Client: The target is the alkyl hydroperoxide reductase subunit C/thiol specific antioxidant domain-containing protein from Nonlabens spongiae: MFFFNINKFEELRAEIEAKDKIILTAETFSLTRLDGEEVSVNLHKRDTLLLNFWATWCKPCIEEMLVDDQTSKSKYYISLESLETIKGFMRKHPNINVDTYRLDSIELPFEPKKIPFYPYHLKIYDGKIVK

The starting nanobody, numbered sequentially, is: QVQLVESGGGLVQSGDSLRLSCTASGRGLYFYHMGWYRQAPGKRRELVADIRRNGGTTYADSVKGRFTISRDNTKDTVYLQMNSLKPEDTAVYYCNAHYSPGDVEYWGKGTQVTVSS

Predicted structure:
């Protein structure tokens, strides 16, 4: 007789459905570097773009960042936290080598304007969410 | 927005040591990758040493084992310890800061190092 954990199944299904409901709404959007400079990101490039959303309270996010040596120019680590929160965190964690950016939630290039779960990886090619 | 000022250059004899410093003003350095480059007369500017935010380093083959790059984020300063100097190390040495790998963003004005035989 199989025992099946309904609560765990419902949680996994909810995560899959939330991911499938993301709709890109912009061709470009702006990220803020920790030094205050703005960077424009083009979602319609014919090159794979990876948006990795993280937060300073997200231990699995931080574990990903620690092992990434970040040689890719089309990968962005993005936090929706205040610039001061992100800067304070990165100052205390010099062993994290990835570059990171701030984005205000209202400026997310998709609807709904929230991150469905953390860590959240969004892969985009030529204006389309892939995988 | 960031000004980088190099110091510590000078005239020395072959076999001597020098320590270069690069101090930033305007912004803290802790989120930048830093480097030292050099340019001898009539030659292209070349990488000498690079230090990433996490402390990882890269050296040109010609300086490995003789030069050491380090950083002190509390003083917004990057150092280049140059030991066993040779006449071919004669150049203007430039400090550099960049946010992403491969980008060139901020340069110092350079400090002259001259090594006589």
């Amino acid at each position: 007789m199989f025992f099946f954990n309904i609560n765990k199944f419902e949680e996994l299904r909810a995560e899959i459905e939330a991911k499938d409901k993301i709709i890109l709404t912009a061709e470009t959007f702006s990220l803020t570097r920790l030094d205050g400079e703005e960077v424009s990101v083009n979602l319609h490039k014919r090159d794979t773009l990876l948006l990795n959303f993280w937060a300073t309270w997200c231990k699995p996010c931080i574990e990903e960042m620690l092992v990434d040596d970040q040689t890719s120019k089309s990968k962005y680590y993005i936090s929706l936290e205040s610039l001061e929160t992100i800067k304070g965190f990165m100052r205390k964690h010099p062993n994290i080598n990835v570059d990171t950016y701030r984005l205000d939630s209202i400026e997310l290039p998709f609807e709904p304007k929230k991150i469905p779960f953390y860590p959240y990886h969004l892969k985009i090619y030529d204006g389309k969410i892939v995988k | 927005q960031v000004q980088l000022v190099e110091s510590g250059g000078g005239l020395v004899q072959s076999g001597d040591s020098l320590r270069l410093s690069c101090t930033a003003s305007g912004r803290g350095l802790y989120f930048y990758h830093m480097g030292w480059y050099r340019q001898a007369p009539g030659k292209r500017r070349e990488l000498v040493a690079d230090i990433r935010r996490n402390g990882g380093t890269t050296y040109a083959d010609s300086v490995k084992g003789r030069f050491t790059i380090s950083r002190d984020n509390t003083k917004d300063t990057v150092y280049l310890q140059m030991n066993s100097l040779k006449p071919e190390d004669t150049a203007v040495y430039y400090c550099n800061a960049h946010y992403s790998p491969g980008d060139v963003e901020y340069w110092g004005k350079g400090t002259q190092v001259t090594v006589s035989s």

Consultant: Every structure and outcome here is a computed prediction, with nothing measured in a lab.

Client: What does Y99->T in the binder's CDR3 do?

Consultant: It is predicted to be deleterious. The tyrosine lies against target R33, L34, D99 and Y101 and hydrogen-bonds to the backbone of L34 and T100. With threonine, the complex cannot be placed reliably, suggesting that the starting design depends on that long aromatic side chain.

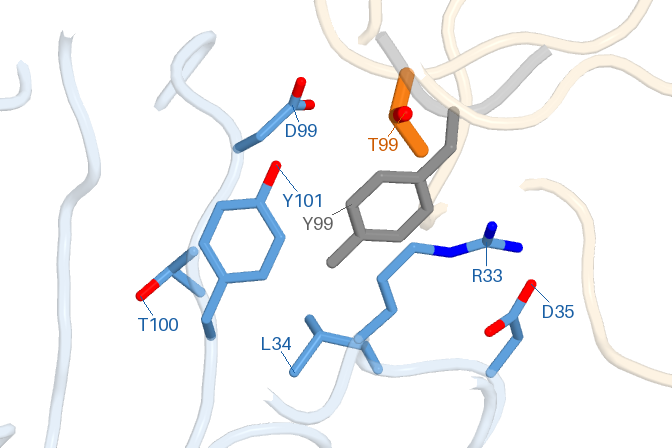
Y99->T near target R33, L34 and Y101, with the old side chain gray, the new one orange and target residues blue. Each close-up shows one of several predicted models, with close polar atoms joined by dashes; only those that persist from model to model count as bonds in the text.

Client: And Y99->E?

Consultant: Predicted affinity falls, again without a dependable pose. Glutamate could in principle pair with target R33, but it lacks the ring's packing surface and would bring negative charge toward target D99. The starting design remains the incumbent, the best so far.

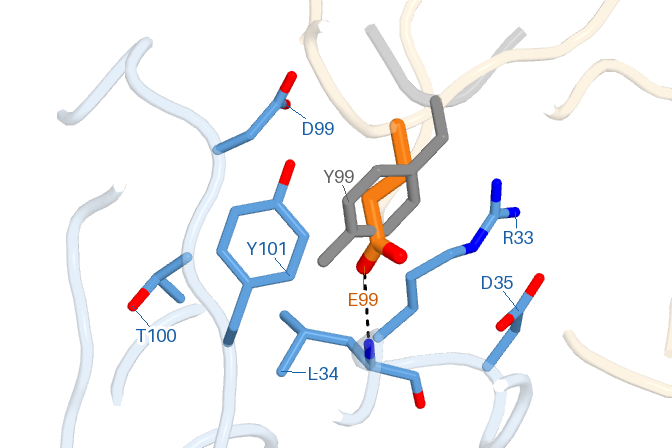
Y99->E near target R33, L34 and D99.

Client: What about P101->F, also in CDR3?

Consultant: The substitution is predicted to be neutral. Proline only grazes target K73 and D99, while phenylalanine rests against K73. That extra packing apparently adds little, so proline stays.

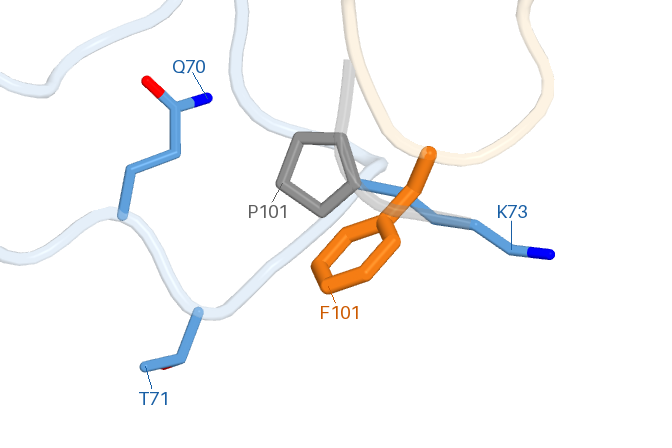
P101->F near target Q70 and K73, with the old binder overlaid on the new pose.

Client: How does N54->M in CDR2 fare?

Consultant: This variant is less likely to bind, by the model, and is dropped. N54 sits against target N97 and hydrogen-bonds to it through its own backbone. Methionine gives no trustworthy pose. It could make the same backbone bond, so perhaps the small, polar asparagine matters for the loop's shape or fit.

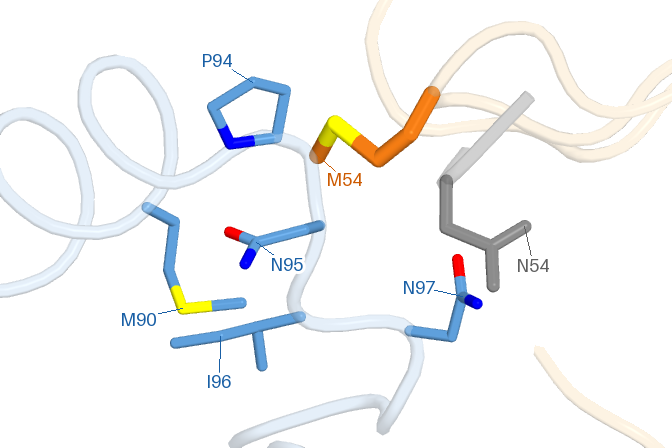
N54->M near target N95, I96 and N97.

Client: What happens with G28->D/G102->D, in CDR1 and CDR3?

Consultant: Predicted affinity rises, making this the incumbent. Neither glycine has a lasting contact. D28 now forms a salt bridge with target R91, and D102 brushes target Y76. Binder Y32 gains a hydrogen bond to target R33, while binder R53 stops packing against target N97. An acid plausibly suits the basic helix carrying R91, but this trial cannot divide the credit between the substitutions.

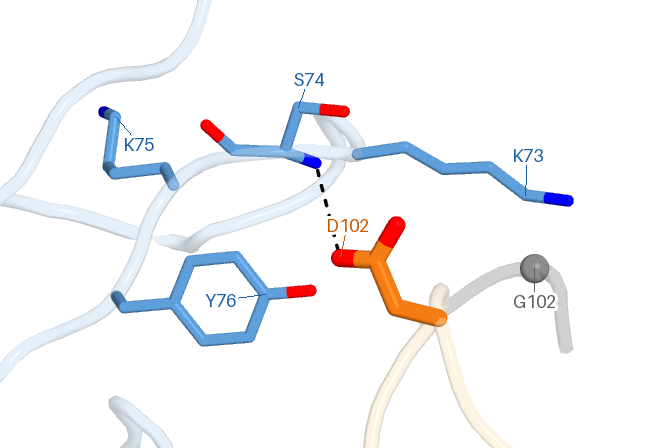
G102->D near target K73, K75 and Y76, with the old binder overlaid on the new pose.

Client: And F31->V in CDR1?

Consultant: It is expected to be a stronger binder and is carried forward. In the incumbent, phenylalanine touches target L34, K87 and R91; valine keeps only L34. Binder D28 switches its salt bridge from target R91 to K87, and binder R27 loses its bonds to target D35 and E37. The smaller hydrophobic side chain may let the loop settle more comfortably despite those losses.

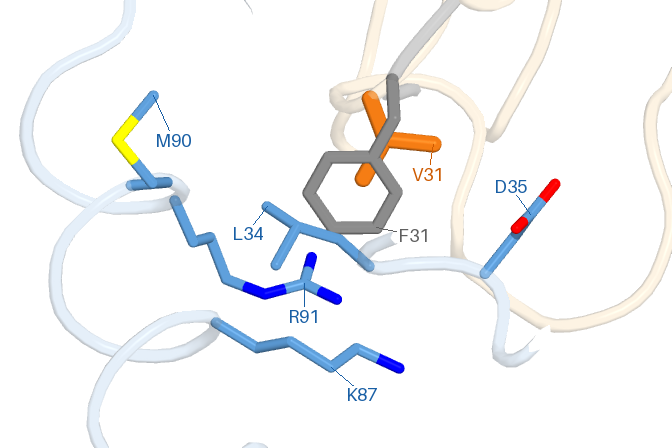
F31->V near target L34, K87 and R91.

Client: What of its neighbor, Y30->F?

Consultant: That is predicted to be beneficial, and it joins the incumbent. Tyrosine packs against target M90 and R91 and hydrogen-bonds to the K87 backbone. Phenylalanine gives up the bond but packs against all three. Methionine and the hydrocarbon stems of lysine and arginine probably suit a wholly nonpolar ring.

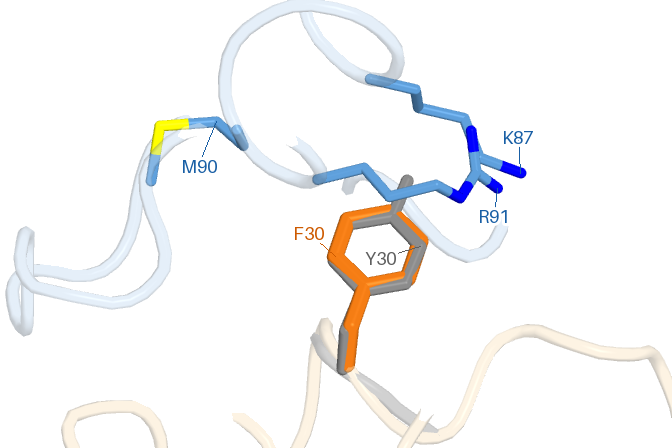
Y30->F near target K87, M90 and R91.

Client: What does Y99->T do on this incumbent?

Consultant: Here it is more likely to bind, by the model, and is kept. The tyrosine's contacts with target L34, T100 and Y101 go, but threonine hydrogen-bonds to R33 and packs against R33 and D99. Binder S100 gains backbone hydrogen bonds to target D99 and Y101, and binder H33 meets target N97. Since the same substitution was unfavorable earlier, the intervening changes presumably hold the interface well enough for CDR3 to rearrange around a smaller residue.

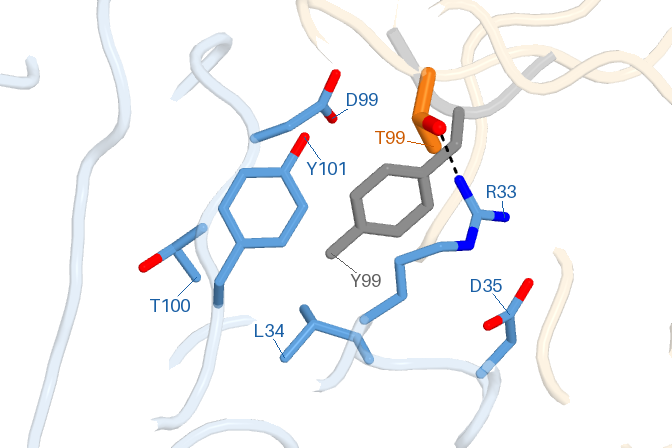
Y99->T near target R33, D99 and Y101.

Client: How about Y32->R/D103->N/Y106->D, across CDR1 and CDR3?

Consultant: Predicted affinity falls sharply, and no reliable pose emerges. In the incumbent, Y32 packs against and hydrogen-bonds to target D35, D103 forms a salt bridge with target K73, and Y106 hydrogen-bonds to target R33 and D35. Removing two rings and that charge pair may strip away too much, though no single substitution can be blamed. All are discarded.

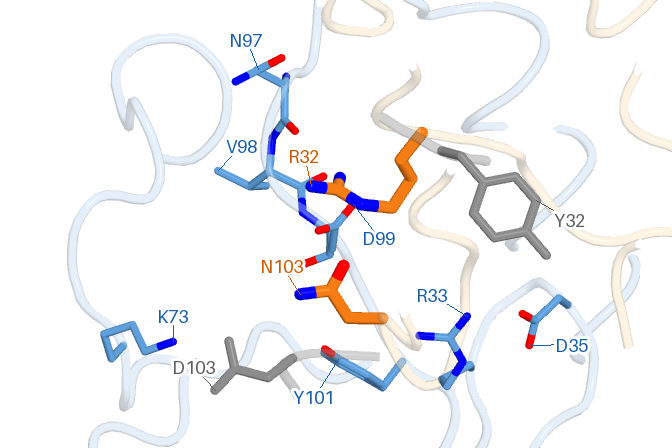
Y32->R/D103->N near target R33, D35 and K73, with the variant overlaid on the earlier pose.

Client: And N54->F/V104->G, in CDR2 and CDR3?

Consultant: This is expected to be a much weaker binder, with no credible pose, so the incumbent stands. N54 had fitted against target N95 and N97, and V104 against target R33. The result echoes N54->M and suggests that large hydrophobic residues suit position 54 poorly, but the glycine could also contribute.

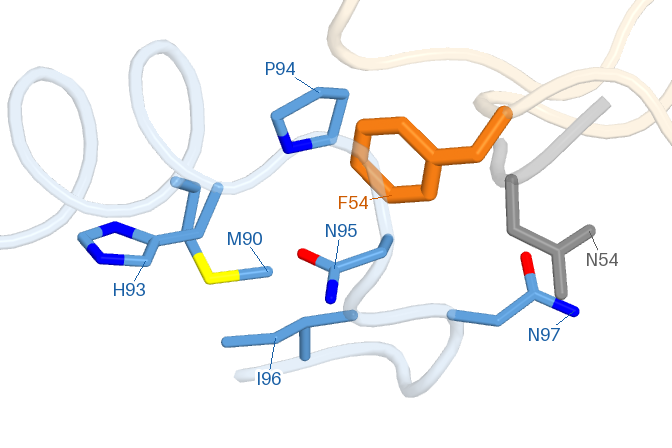
N54->F near target N95, I96 and N97.

Client: What does R52->H in CDR2 do?

Consultant: It is predicted to be strongly deleterious and is not kept. Histidine packs against target N97 as arginine does, and even adds a hydrogen bond to its backbone. However, binder H33 and R53 lose contacts with N97, and binder R27 moves from target R91 toward D35 and E37. That hints at a shifted interface, though the contacts do not explain so large a drop.

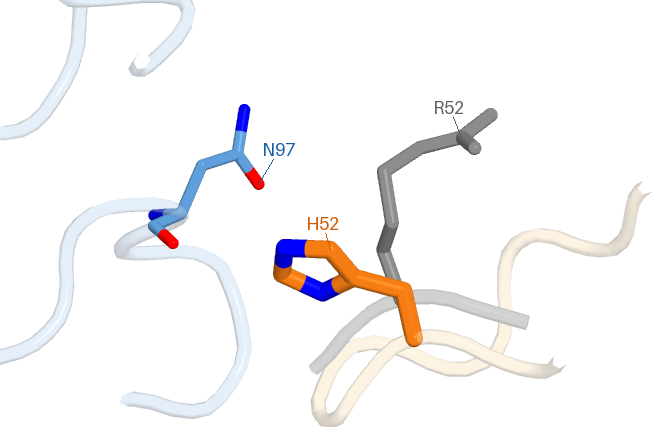
R52->H beside target N97.

Client: What about G56->R, also in CDR2?

Consultant: Predicted affinity is essentially unchanged. Neither residue makes a consistent contact, so the added charge seems to find no partner. Hydrogen bonds from binder R53 to target N97 and binder Y106 to target R33 disappear at no evident cost. The incumbent stays.

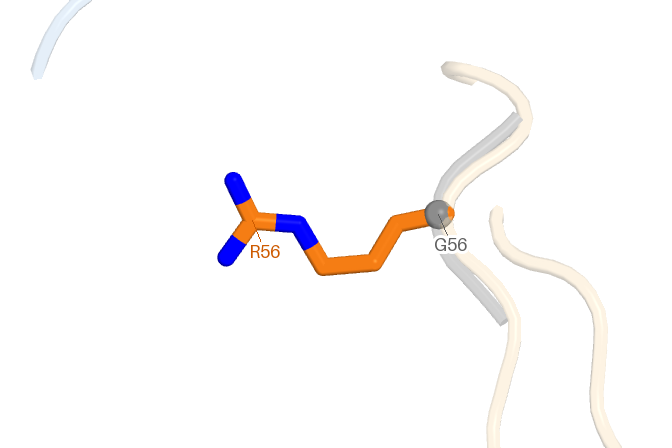
G56->R, with no target residue close enough to draw.

Client: And G56->R/P101->V/V104->G together?

Consultant: The combination is predicted to be beneficial and becomes the incumbent. R56 now forms a salt bridge with target D69. Proline had packed against target K73, K75, Y76 and Y101; V101 instead meets Q70, K73, Y76 and D99, and hydrogen-bonds to D99 through its backbone, plausibly using the amide hydrogen that proline lacks. G104 keeps only a light touch on target R33, and binder T99 loses its hydrogen bond there. G56->R alone was neutral, so the gain seems to need one or both CDR3 changes.

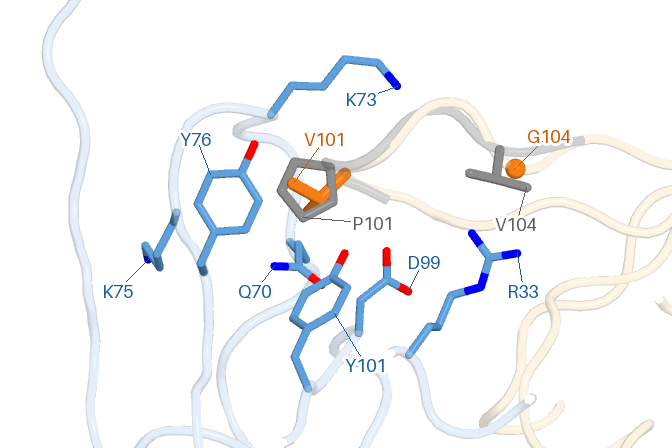
P101->V/V104->G near target R33, Q70, K73, Y76 and D99.

Client: How does R53->I in CDR2 fare?

Consultant: It is less likely to bind, by the model, and R53 stays. Arginine hydrogen-bonds to the backbone of target M90, H93 and I96 and packs against M90 and N97. Isoleucine, shorter and without a side-chain donor, merely skims P94, I96 and N97.

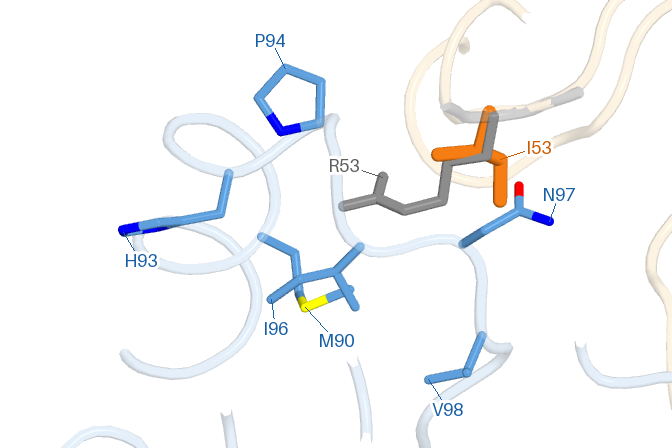
R53->I near target M90, H93, I96 and N97.

Client: And R53->M?

Consultant: Predicted affinity falls steeply, so this too is dropped. Methionine packs against target N97 and V98 but makes none of arginine's hydrogen bonds. CDR1 also shifts, with binder F30 leaving target L34. Both replacements suggest that this site needs hydrogen-bond donors more than hydrophobic bulk.

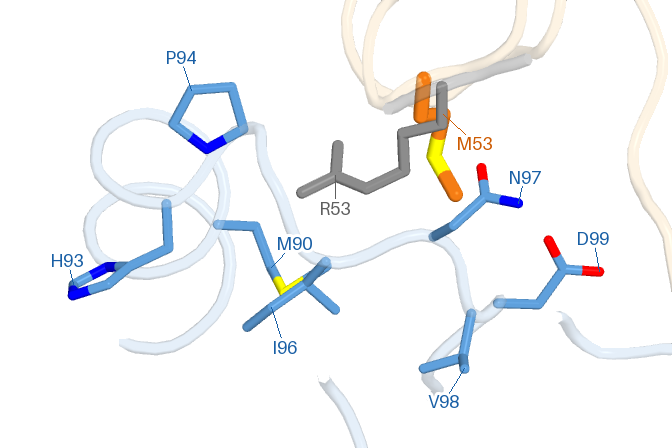
R53->M near target M90, I96, N97 and V98.

Client: Which design is best overall?

Consultant: The one carrying G28->D/Y30->F/F31->V/G56->R/Y99->T/P101->V/G102->D/V104->G. It has a confidently modelled interface and is expected to be a much stronger binder than the start: QVQLVESGGGLVQSGDSLRLSCTASGRDLFVYHMGWYRQAPGKRRELVADIRRNGRTTYADSVKGRFTISRDNTKDTVYLQMNSLKPEDTAVYYCNAHTSVDDGEYWGKGTQVTVSS

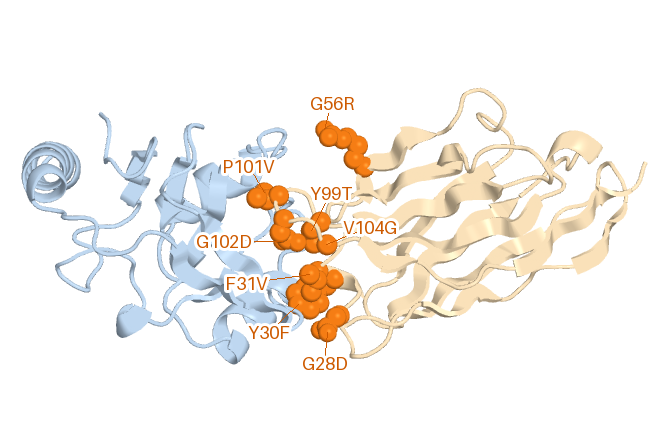
The final complex, with the target pale blue, the binder pale orange and the changed side chains as orange spheres.

Client: What does this target want from a binder?

Consultant: In CDR1, the predictions favor a nonpolar ring at 30 against target L34, K87, M90 and R91, and a small hydrophobic residue at 31. The best design also pairs an acid at 28 with target K87 and keeps Y32 on target D35.

In CDR2, they favor arginine at 52, arginine at 53 to bond with the target backbone, and asparagine at 54 beside target N97. Arginine at 56 reaches target D69 only alongside CDR3 changes.

In CDR3, the favored arrangement has backbone bonds from S100 and V101 to target D99, an acid at 102 paired with target R33, and Y106 bonding to that same arginine. Threonine at 99 is favored only after the earlier substitutions are in place.

The predictions argue against histidine at 52, hydrophobic replacements at 53 or 54, changing Y32, D103 and Y106 together, and giving up the tyrosine at 99 before the rest of the interface can support it.